The target is 2-iminobutanoate/2-iminopropanoate deaminase from Conexibacter.

Target sequence: MKRQVRTDKTPAPSGSYSQAIVSGGVVYTAGQGPFRPGSDEPVGEDVAAQTRQTLENLAAVLEAAGSSMEAVVKTTVFLHDLGEFAEFDAVYAEYFPDPKPARSTIGCDLGFFKVEIEAVAAVTS

Starting binder sequence: SELTPEEQEVRELLRAGPPRDAMRLLRESGLPRESQVRVVRAYMRGLKMGEKIVLAAELSFEDREEFYELMYAAIALAAAERAAQ

Here is the predicted structure of the unmutated complex.
């Protein structure tokens, strides 16, 4: 049985999806982007600022799901420009305690924003 | 801030045309850069997220790069205006 996660602390879905689903003690988040609730303009002009906002959103949706960044086991990272990998990774490293989650990092066309991150995590509460 | 009548006319032109033409139409408008920045901001804010996705997919790589630069200039200008108030 799956449970929908809803929170006002991250952007509402802009399509036919949930912010996260909990099933079998596992949280599956939607991809988080660098946006504040109620706005679809990216926060920040560079990948570092956009990564921070994206990871703040990820942390908020995980909290709403009864989880946390330390309970994340896998991330998938979508970068608009792989040439910005090091700048992205420096910020990313600040948000995950050791041991860091397994990760895939993929270059793909995100349009007008620089980073999107989804996560799989254990429910801890 | 509000668009001038000339800027508003160009914004309406962009909105009426296919997304793939938006940057070309803006370039051809003859507007100075600061007006182009304001027009891009107003145009983008009038699009729903699905429409922004279509715009990104239909613009050429070069046109999208230029649109990005104008959009980020608009964000920076808005932040500077708020700090000055």
């Amino acid at each position: 049985m799956k449970r929908q996660v809803r929170t006002d602390k991250t952007p509402a879905p802009s399509g036919s999806y949930s912010q996260a689903i909990v099933s079998g003690g596992v949280v599956y988040t939607a991809g988080q982007g660098p946006f504040r609730p109620g706005s679809d303009e990216p926060v920040g002009e560079d990948v570092a600022a956009q990564t921070r906002q994206t990871l703040e959103n990820l942390a908020a949706v995980l909290e709403a799901a009864g989880s946390s960044m330390e309970a994340v086991v896998k991330t998938t990272v979508f970068l608009h420009d792989l040439g910005e990998f090091a700048e992205f990774d420096a910020v990313y490293a600040e948000y995950f305690p050791d041991p860091k989650p397994a990760r895939s990092t993929i270059g793909c066309d995100l349009g007008f924003f620089k980073v999107e991150i989804e996560a799989v995590a254990a429910v801890t509460s | 801030s509000e668009l001038t009548p000339e800027e508003q006319e160009v914004r309406e032109l962009l909105r009426a045309g296919p997304p793939r033409d938006a940057m070309r139409l803006l370039r051809e408008s003859g507007l100075p850069r600061e007006s182009q920045v304001r027009v891009v901001r107003a145009y983008m804010r009038g699009l729903k997220m699905g429409e922004k996705i279509v715009l990104a997919a239909e613009l050429s790589f070069e046109d999208r790069e230029e649109f990005y630069e104008l959009m980020y200039a608009a964000i920076a200008l808005a932040a500077a205006e708020r700090a000055a108030q």

All structures and binding outcomes here are predicted from modeled complexes rather than measured.

## Candidate 1

The L59F+Y72L variant is predicted to bind the target less tightly than the parent sequence, which is the starting binder. The changes put an aromatic ring at loop position 59 and remove one from helix 5. Neither sequence has a reliable placement on the target, so contacts cannot explain the loss.

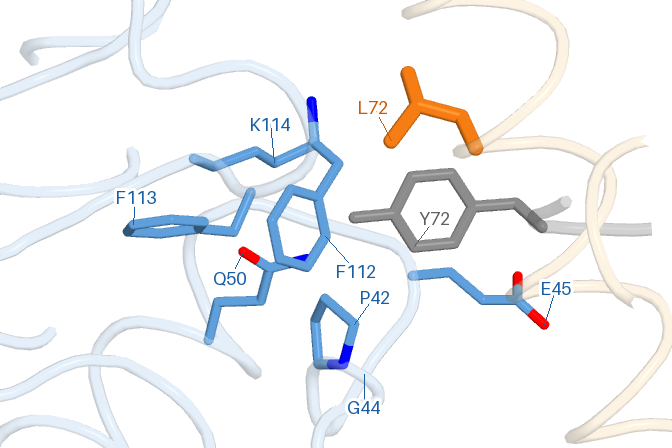
Y72L near target Gln50, Phe112 and Lys114, with the old side chain gray, the new one orange and target residues blue. Each close-up shows one of several predicted models, with close polar atoms joined by dashes; only those that persist from model to model count as bonds in the text.

## Candidate 2

Consider A56H, which tends to leave predicted binding about where it was. A methyl group in binder helix 4 becomes an imidazole ring capable of hydrogen bonding, but the binder's position remains uncertain. The parent sequence stays.

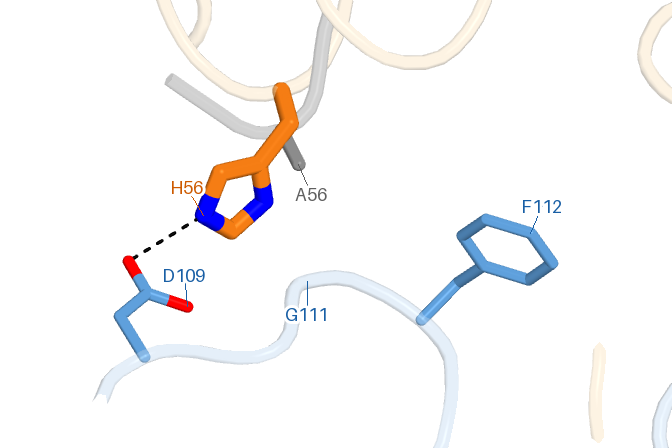
A56H near target Asp109, Gly111 and Phe112.

## Candidate 3

The Y72R variant's predicted grip on the target is looser than before. A flexible, positively charged side chain replaces the aromatic ring in helix 5. With neither complex well defined, no particular contact can be blamed, and the change is dropped.

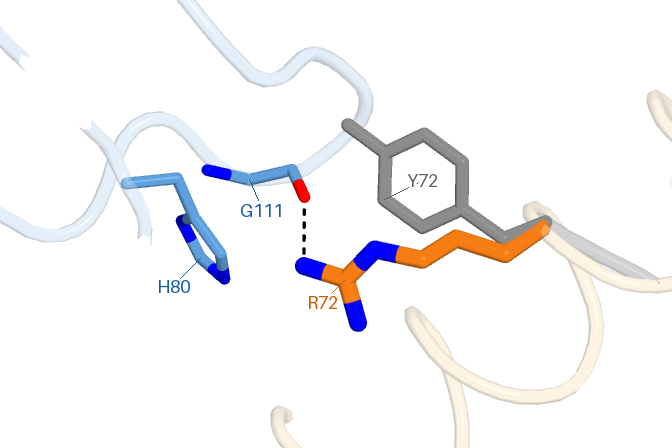
Y72R with target His80 and Gly111, the old binder being laid onto the new pose.

## Candidate 4

According to the structural model, R45P decreases binding to the target. Proline lacks the backbone amide hydrogen that helices use for hydrogen bonding, so it may disturb binder helix 3. The placement is too uncertain to confirm this, and Arg45 stays.

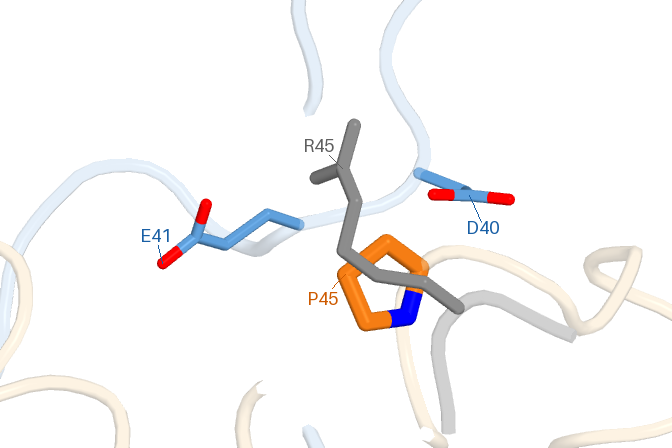
R45P near target Asp40 and Glu41.

## Candidate 5

The complex between the target and the M71I variant is predicted to be weaker than that of the parent sequence. Isoleucine keeps this helix 5 position hydrophobic but is shorter and branches close to the backbone. No dependable contacts are available to explain the result, and the change is discarded.

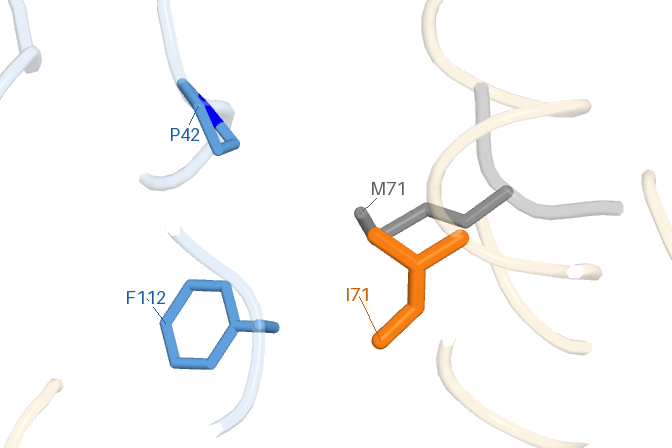
M71I near target Pro42 and Phe112.

## Candidate 6

Consider K52Y, which tends to worsen predicted binding. It exchanges a positive charge in binder helix 4 for a bulky, neutral ring. The model again cannot settle where the binder sits, and the starting binder remains the parent sequence.

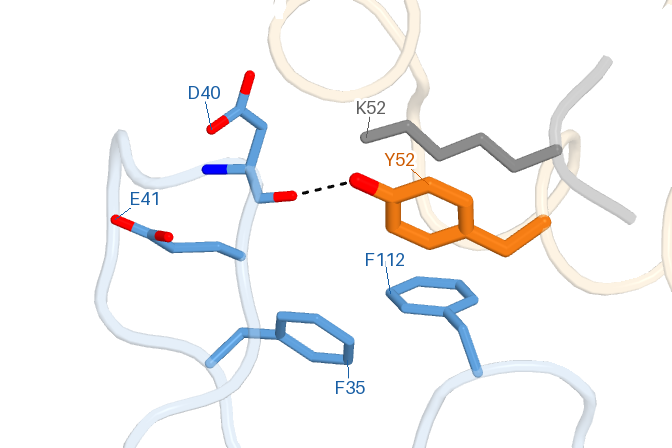
K52Y near target Phe35, Asp40, Glu41 and Phe112.

## Candidate 7

The A56H+R82D variant's predicted grip is tighter than before, and the binder now takes a well-defined position. In helix 4, His56 hydrogen-bonds to target Asp109 and rests against Asp109 and Gly111, an arrangement suited to a ring that can donate a hydrogen bond. Asp82, which reverses a charge in helix 5, has no persistent partner on the target.

Because A56H alone made little difference, R82D appears to matter, either by itself or together with the histidine, although its contacts do not show how. Both changes enter the parent sequence.

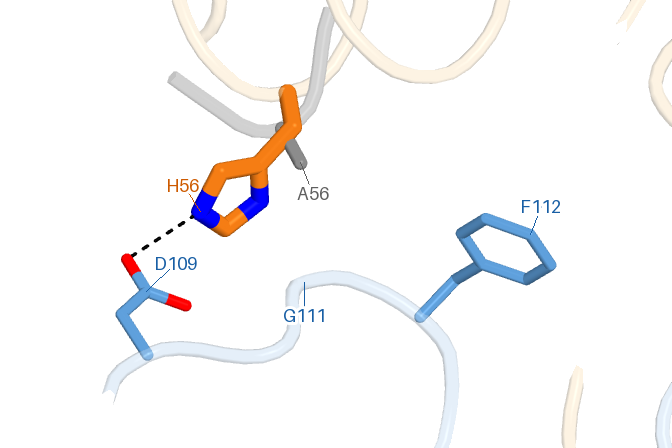
A56H with target Asp109, Gly111 and Phe112.

## Candidate 8

According to the structural model, F61L increases binding to the target. Neither phenylalanine nor the smaller leucine at this helix 5 position touches the target consistently. The benefit is presumably indirect, perhaps arising within the binder's own fold. Leu61 is carried forward.

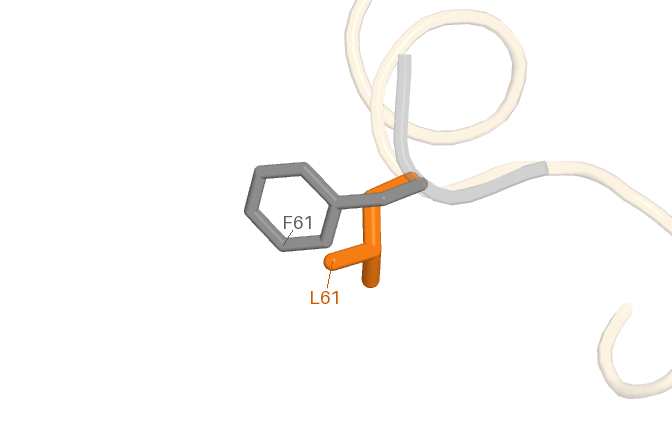
F61L, with no target residue close enough to be drawn.

## Candidate 9

The K52Y+Y72F+A76Y variant is predicted to bind far less tightly than the parent sequence, and it loses its defined placement. In the parent, binder Lys52 forms a salt bridge and a backbone hydrogen bond with target Asp40 and touches Phe112. Binder Tyr72 lies against target Glu45 and Lys114 and hydrogen-bonds to Gln50 and the Phe112 backbone, while Ala76 sits against target Glu45.

The changes remove the lysine charge and the tyrosine hydroxyl and add bulk at position 76. Any of these could be responsible, and none is kept.

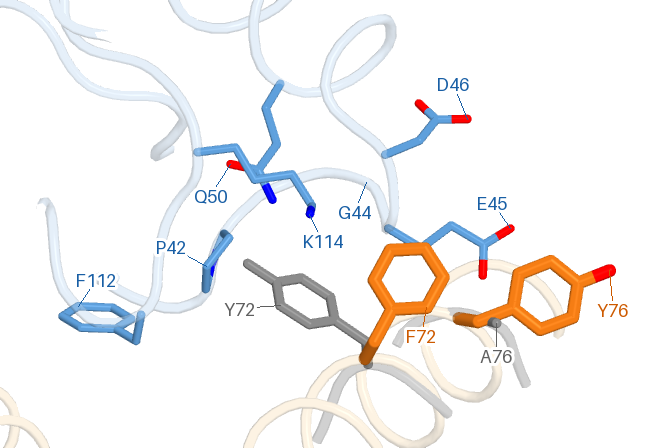
Y72F and A76Y near target Glu45, Gln50, Phe112 and Lys114, with the variant laid onto the earlier design's pose.

## Candidate 10

Consider M71F, which tends to improve predicted binding by a large margin. In binder helix 5, Met71 touches only target Phe112, whereas Phe71 reaches Pro42 as well. Aromatic rings pair well with both proline and phenylalanine, and the broad ring probably covers this nonpolar patch better than methionine or the shorter isoleucine tried earlier.

Elsewhere, binder Asp82 gains a salt bridge with target Arg36, and Lys52 loses its hydrogen bond to the target Asp40 backbone. The variant becomes the parent sequence.

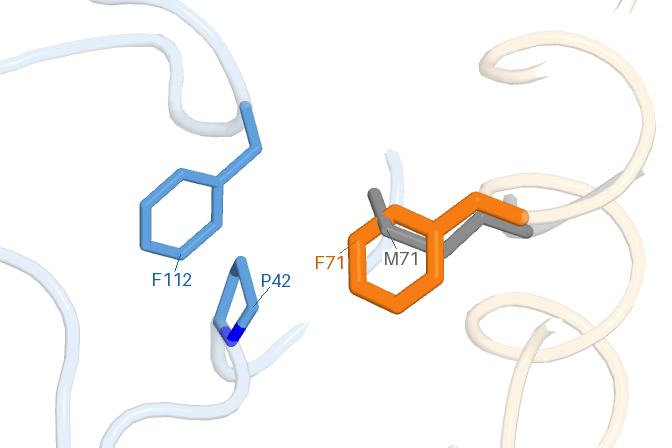
M71F with target Pro42 and Phe112.

## Candidate 11

The Y72H+I75K variant's predicted grip is far looser than before, and its position becomes uncertain. Both changes lie in helix 5. Histidine may be too short to reproduce the hydrogen bonds from Tyr72 to target Gln50 and Phe112. Lysine replaces Ile75, which nestles against target Glu41, Gly44 and Glu45. A positive charge might seem suited to those glutamates, but it does not rescue this combination, which is dropped.

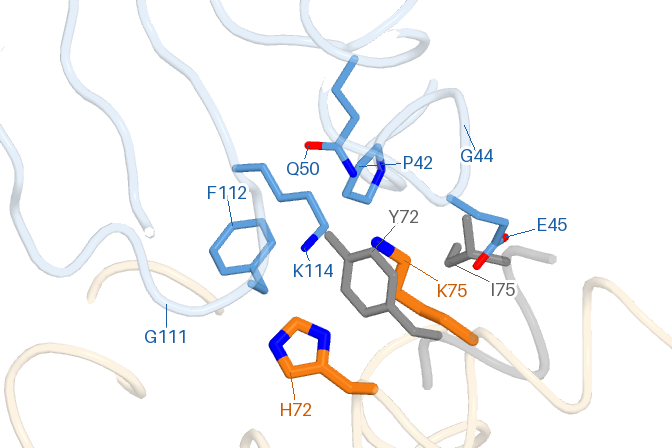
Y72H and I75K near target Gly44, Glu45, Gln50 and Phe112.

## Candidate 12

According to the structural model, G50A+I53F+V54R increases binding to the target. None of the original residues, all in helix 4, contacts the target consistently, and neither does Ala50 or Arg54. Phe53, however, meets target Phe112 and Phe113, while binder Tyr68 loses contact with target Gly111.

The new aromatic cluster is a plausible source of the gain, but alanine may also stabilize the helix relative to glycine, and no change is tested alone. All three join the parent sequence.

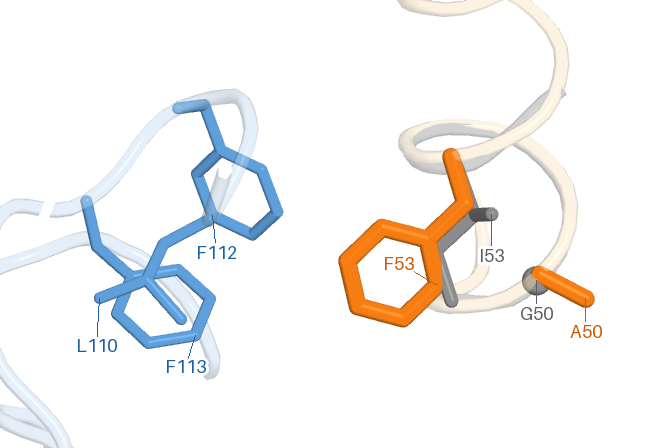
I53F and G50A with target Leu110, Phe112 and Phe113.

## Candidate 13

The complex between the target and the K52N variant is predicted to be far weaker than that of the parent sequence. Asn52 still touches target Phe112 but loses all of lysine's contact with Asp40, including the salt bridge. The binder shifts, parting its Met49 from target Ser14 and its Phe53 from target Phe112 and Phe113.

This single change suggests that a long, positively charged side chain anchors helix 4, in keeping with the earlier loss from neutral tyrosine. Lys52 is retained.

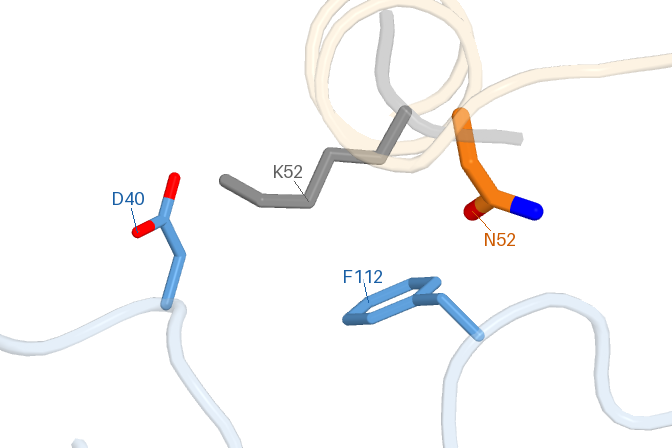
K52N with target Asp40 and Phe112.

## Candidate 14

Consider M49Q+I75Q+A76L, which tends to worsen predicted binding greatly and leaves no reliable placement. In the parent sequence, Met49 of helix 4 contacts target Ser14, Phe35, Asp40 and Phe112. Glutamine puts a polar amide at this partly aromatic site, and another where Ile75 meets the target loop. Leucine may crowd target Glu45 where Ala76 fits. These effects cannot be separated, and the changes are discarded.

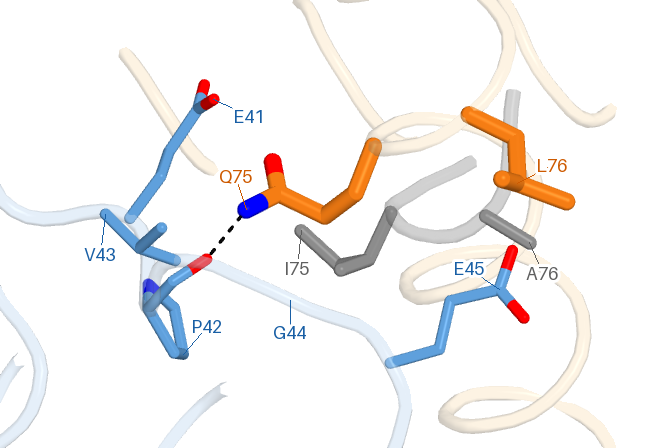
I75Q and A76L near target Glu41, Gly44 and Glu45.

## Candidate 15

The R41L+I75T variant's predicted grip is far looser than before, with no settled binding position. Arg41 in binder helix 3 forms a salt bridge with target Glu41, which leucine cannot make. Threonine keeps the branched shape of Ile75 but offers less nonpolar surface to the same target loop. Either loss could contribute, and the parent sequence stays.

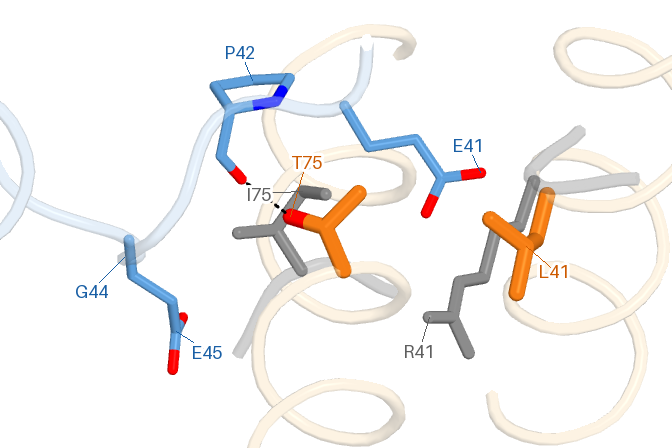
I75T and R41L near target Glu41, Pro42, Gly44 and Glu45.

## Candidate 16

According to the structural model, K52V+H56Y+Y72W sharply decreases binding and leaves the binder's position unresolved. Valine cannot form the salt bridge to target Asp40, tyrosine may not fit where His56 bonds to target Asp109, and tryptophan lacks the Tyr72 hydroxyl. The K52N result suggests that losing lysine could suffice, so little can be concluded about the other changes. None is kept.

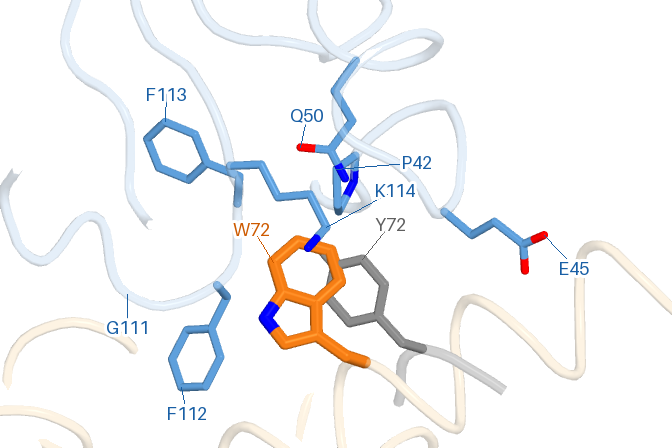
Y72W near target Glu45, Gln50, Phe112 and Lys114.

## Candidate 17

The F53N+Y72Q+I75T variant is predicted to bind far less tightly than the parent sequence and cannot be placed reliably. The changes remove the ring that meets target Phe112 and Phe113, the tyrosine that bonds to target Gln50, and part of the nonpolar surface facing target Gly44 and Glu45. Smaller polar groups probably fill these spaces poorly, though their individual costs are unknown. The variant is set aside.

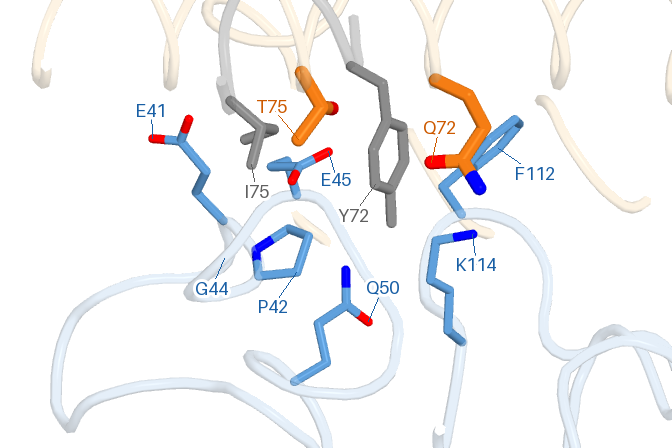
Y72Q and I75T near target Gly44, Glu45, Gln50 and Phe112.

## Candidate 18

Consider R45H+F53L+I75V, which tends to worsen predicted binding greatly. His45 loses the glancing contact of arginine with target Glu41, and Leu53 no longer engages target Phe112 or Phe113. Val75 keeps target Gly44 and Glu45 but loses Glu41. Binder Tyr68 regains target Gly111, while Met49 loses target Asp40.

Hydrophobic character alone may therefore be insufficient at positions 53 and 75, where reach also seems to matter, although no change is isolated. The parent sequence stays.

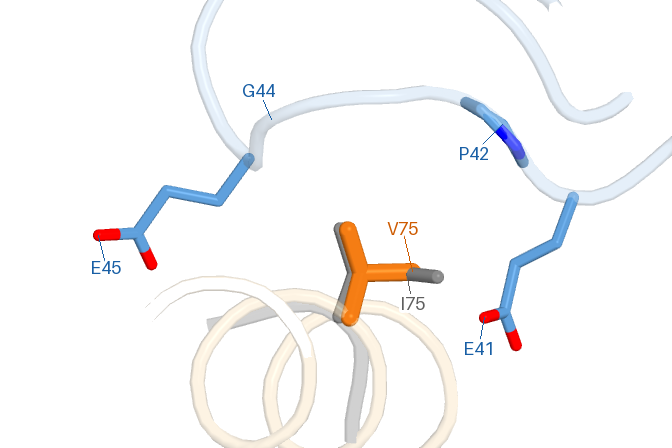
I75V with target Glu41, Pro42, Gly44 and Glu45.

## Candidate 19

The D82E variant's predicted grip is about the same as before. Aspartate and glutamate at this helix 5 position both form a salt bridge with target Arg36, whose flexible side chain probably accommodates the difference in length. Asp82 is retained.

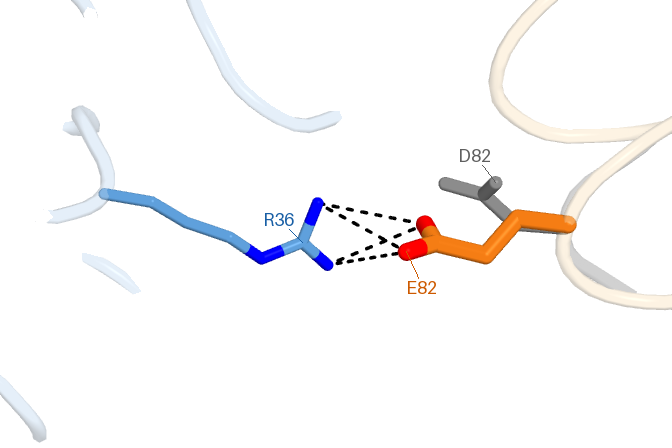
D82E with target Arg36.

## The resulting binder

The best design is candidate 12, which carries G50A+I53F+V54R+A56H+F61L+M71F+R82D. It has a confidently modeled interface and is predicted to bind far better than the starting binder.

Final binder sequence: SELTPEEQEVRELLRAGPPRDAMRLLRESGLPRESQVRVVRAYMRGLKMAEKFRLHAELSLEDREEFYELFYAAIALAAAEDAAQ

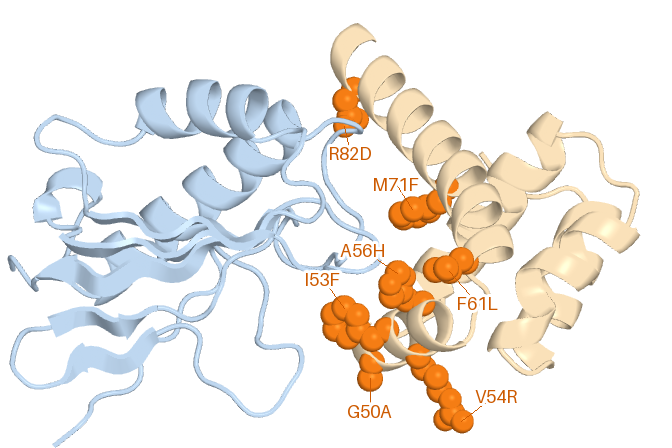
The whole final complex, with the target pale blue, the binder pale orange and side chains that differ from the start as orange spheres.

## What the predictions favor

The predictions favor a binder that surrounds target Phe112, within a site made almost entirely of loops. Binder Met44, Met49, Lys52, Phe53, Tyr68, Phe71 and Tyr72 all contact this residue. The clearest preference is for phenylalanine at position 71, spanning target Pro42 and Phe112. Phenylalanine at 53, which also reaches target Phe113, and methionine at 49 are supported only by combined changes.

Around this core, the models favor complementary polar groups. Binder Lys52, paired with target Asp40, has the strongest evidence. Binder Arg41 pairs with target Glu41, His56 hydrogen-bonds to target Asp109, and either acidic residue at 82 pairs with target Arg36. Tyr72 supplies both a ring and hydrogen bonds to target Gln50 and the Phe112 backbone. Ile75 and the small Ala76 fit against the target loop around Glu45, while Leu61 appears to help indirectly.

The predictions argue against neutral residues at binder position 52, isoleucine at 71 and proline at 45. Every candidate that replaces Tyr72 or Ile75 also fares worse, usually alongside other changes, so both residues are best preserved.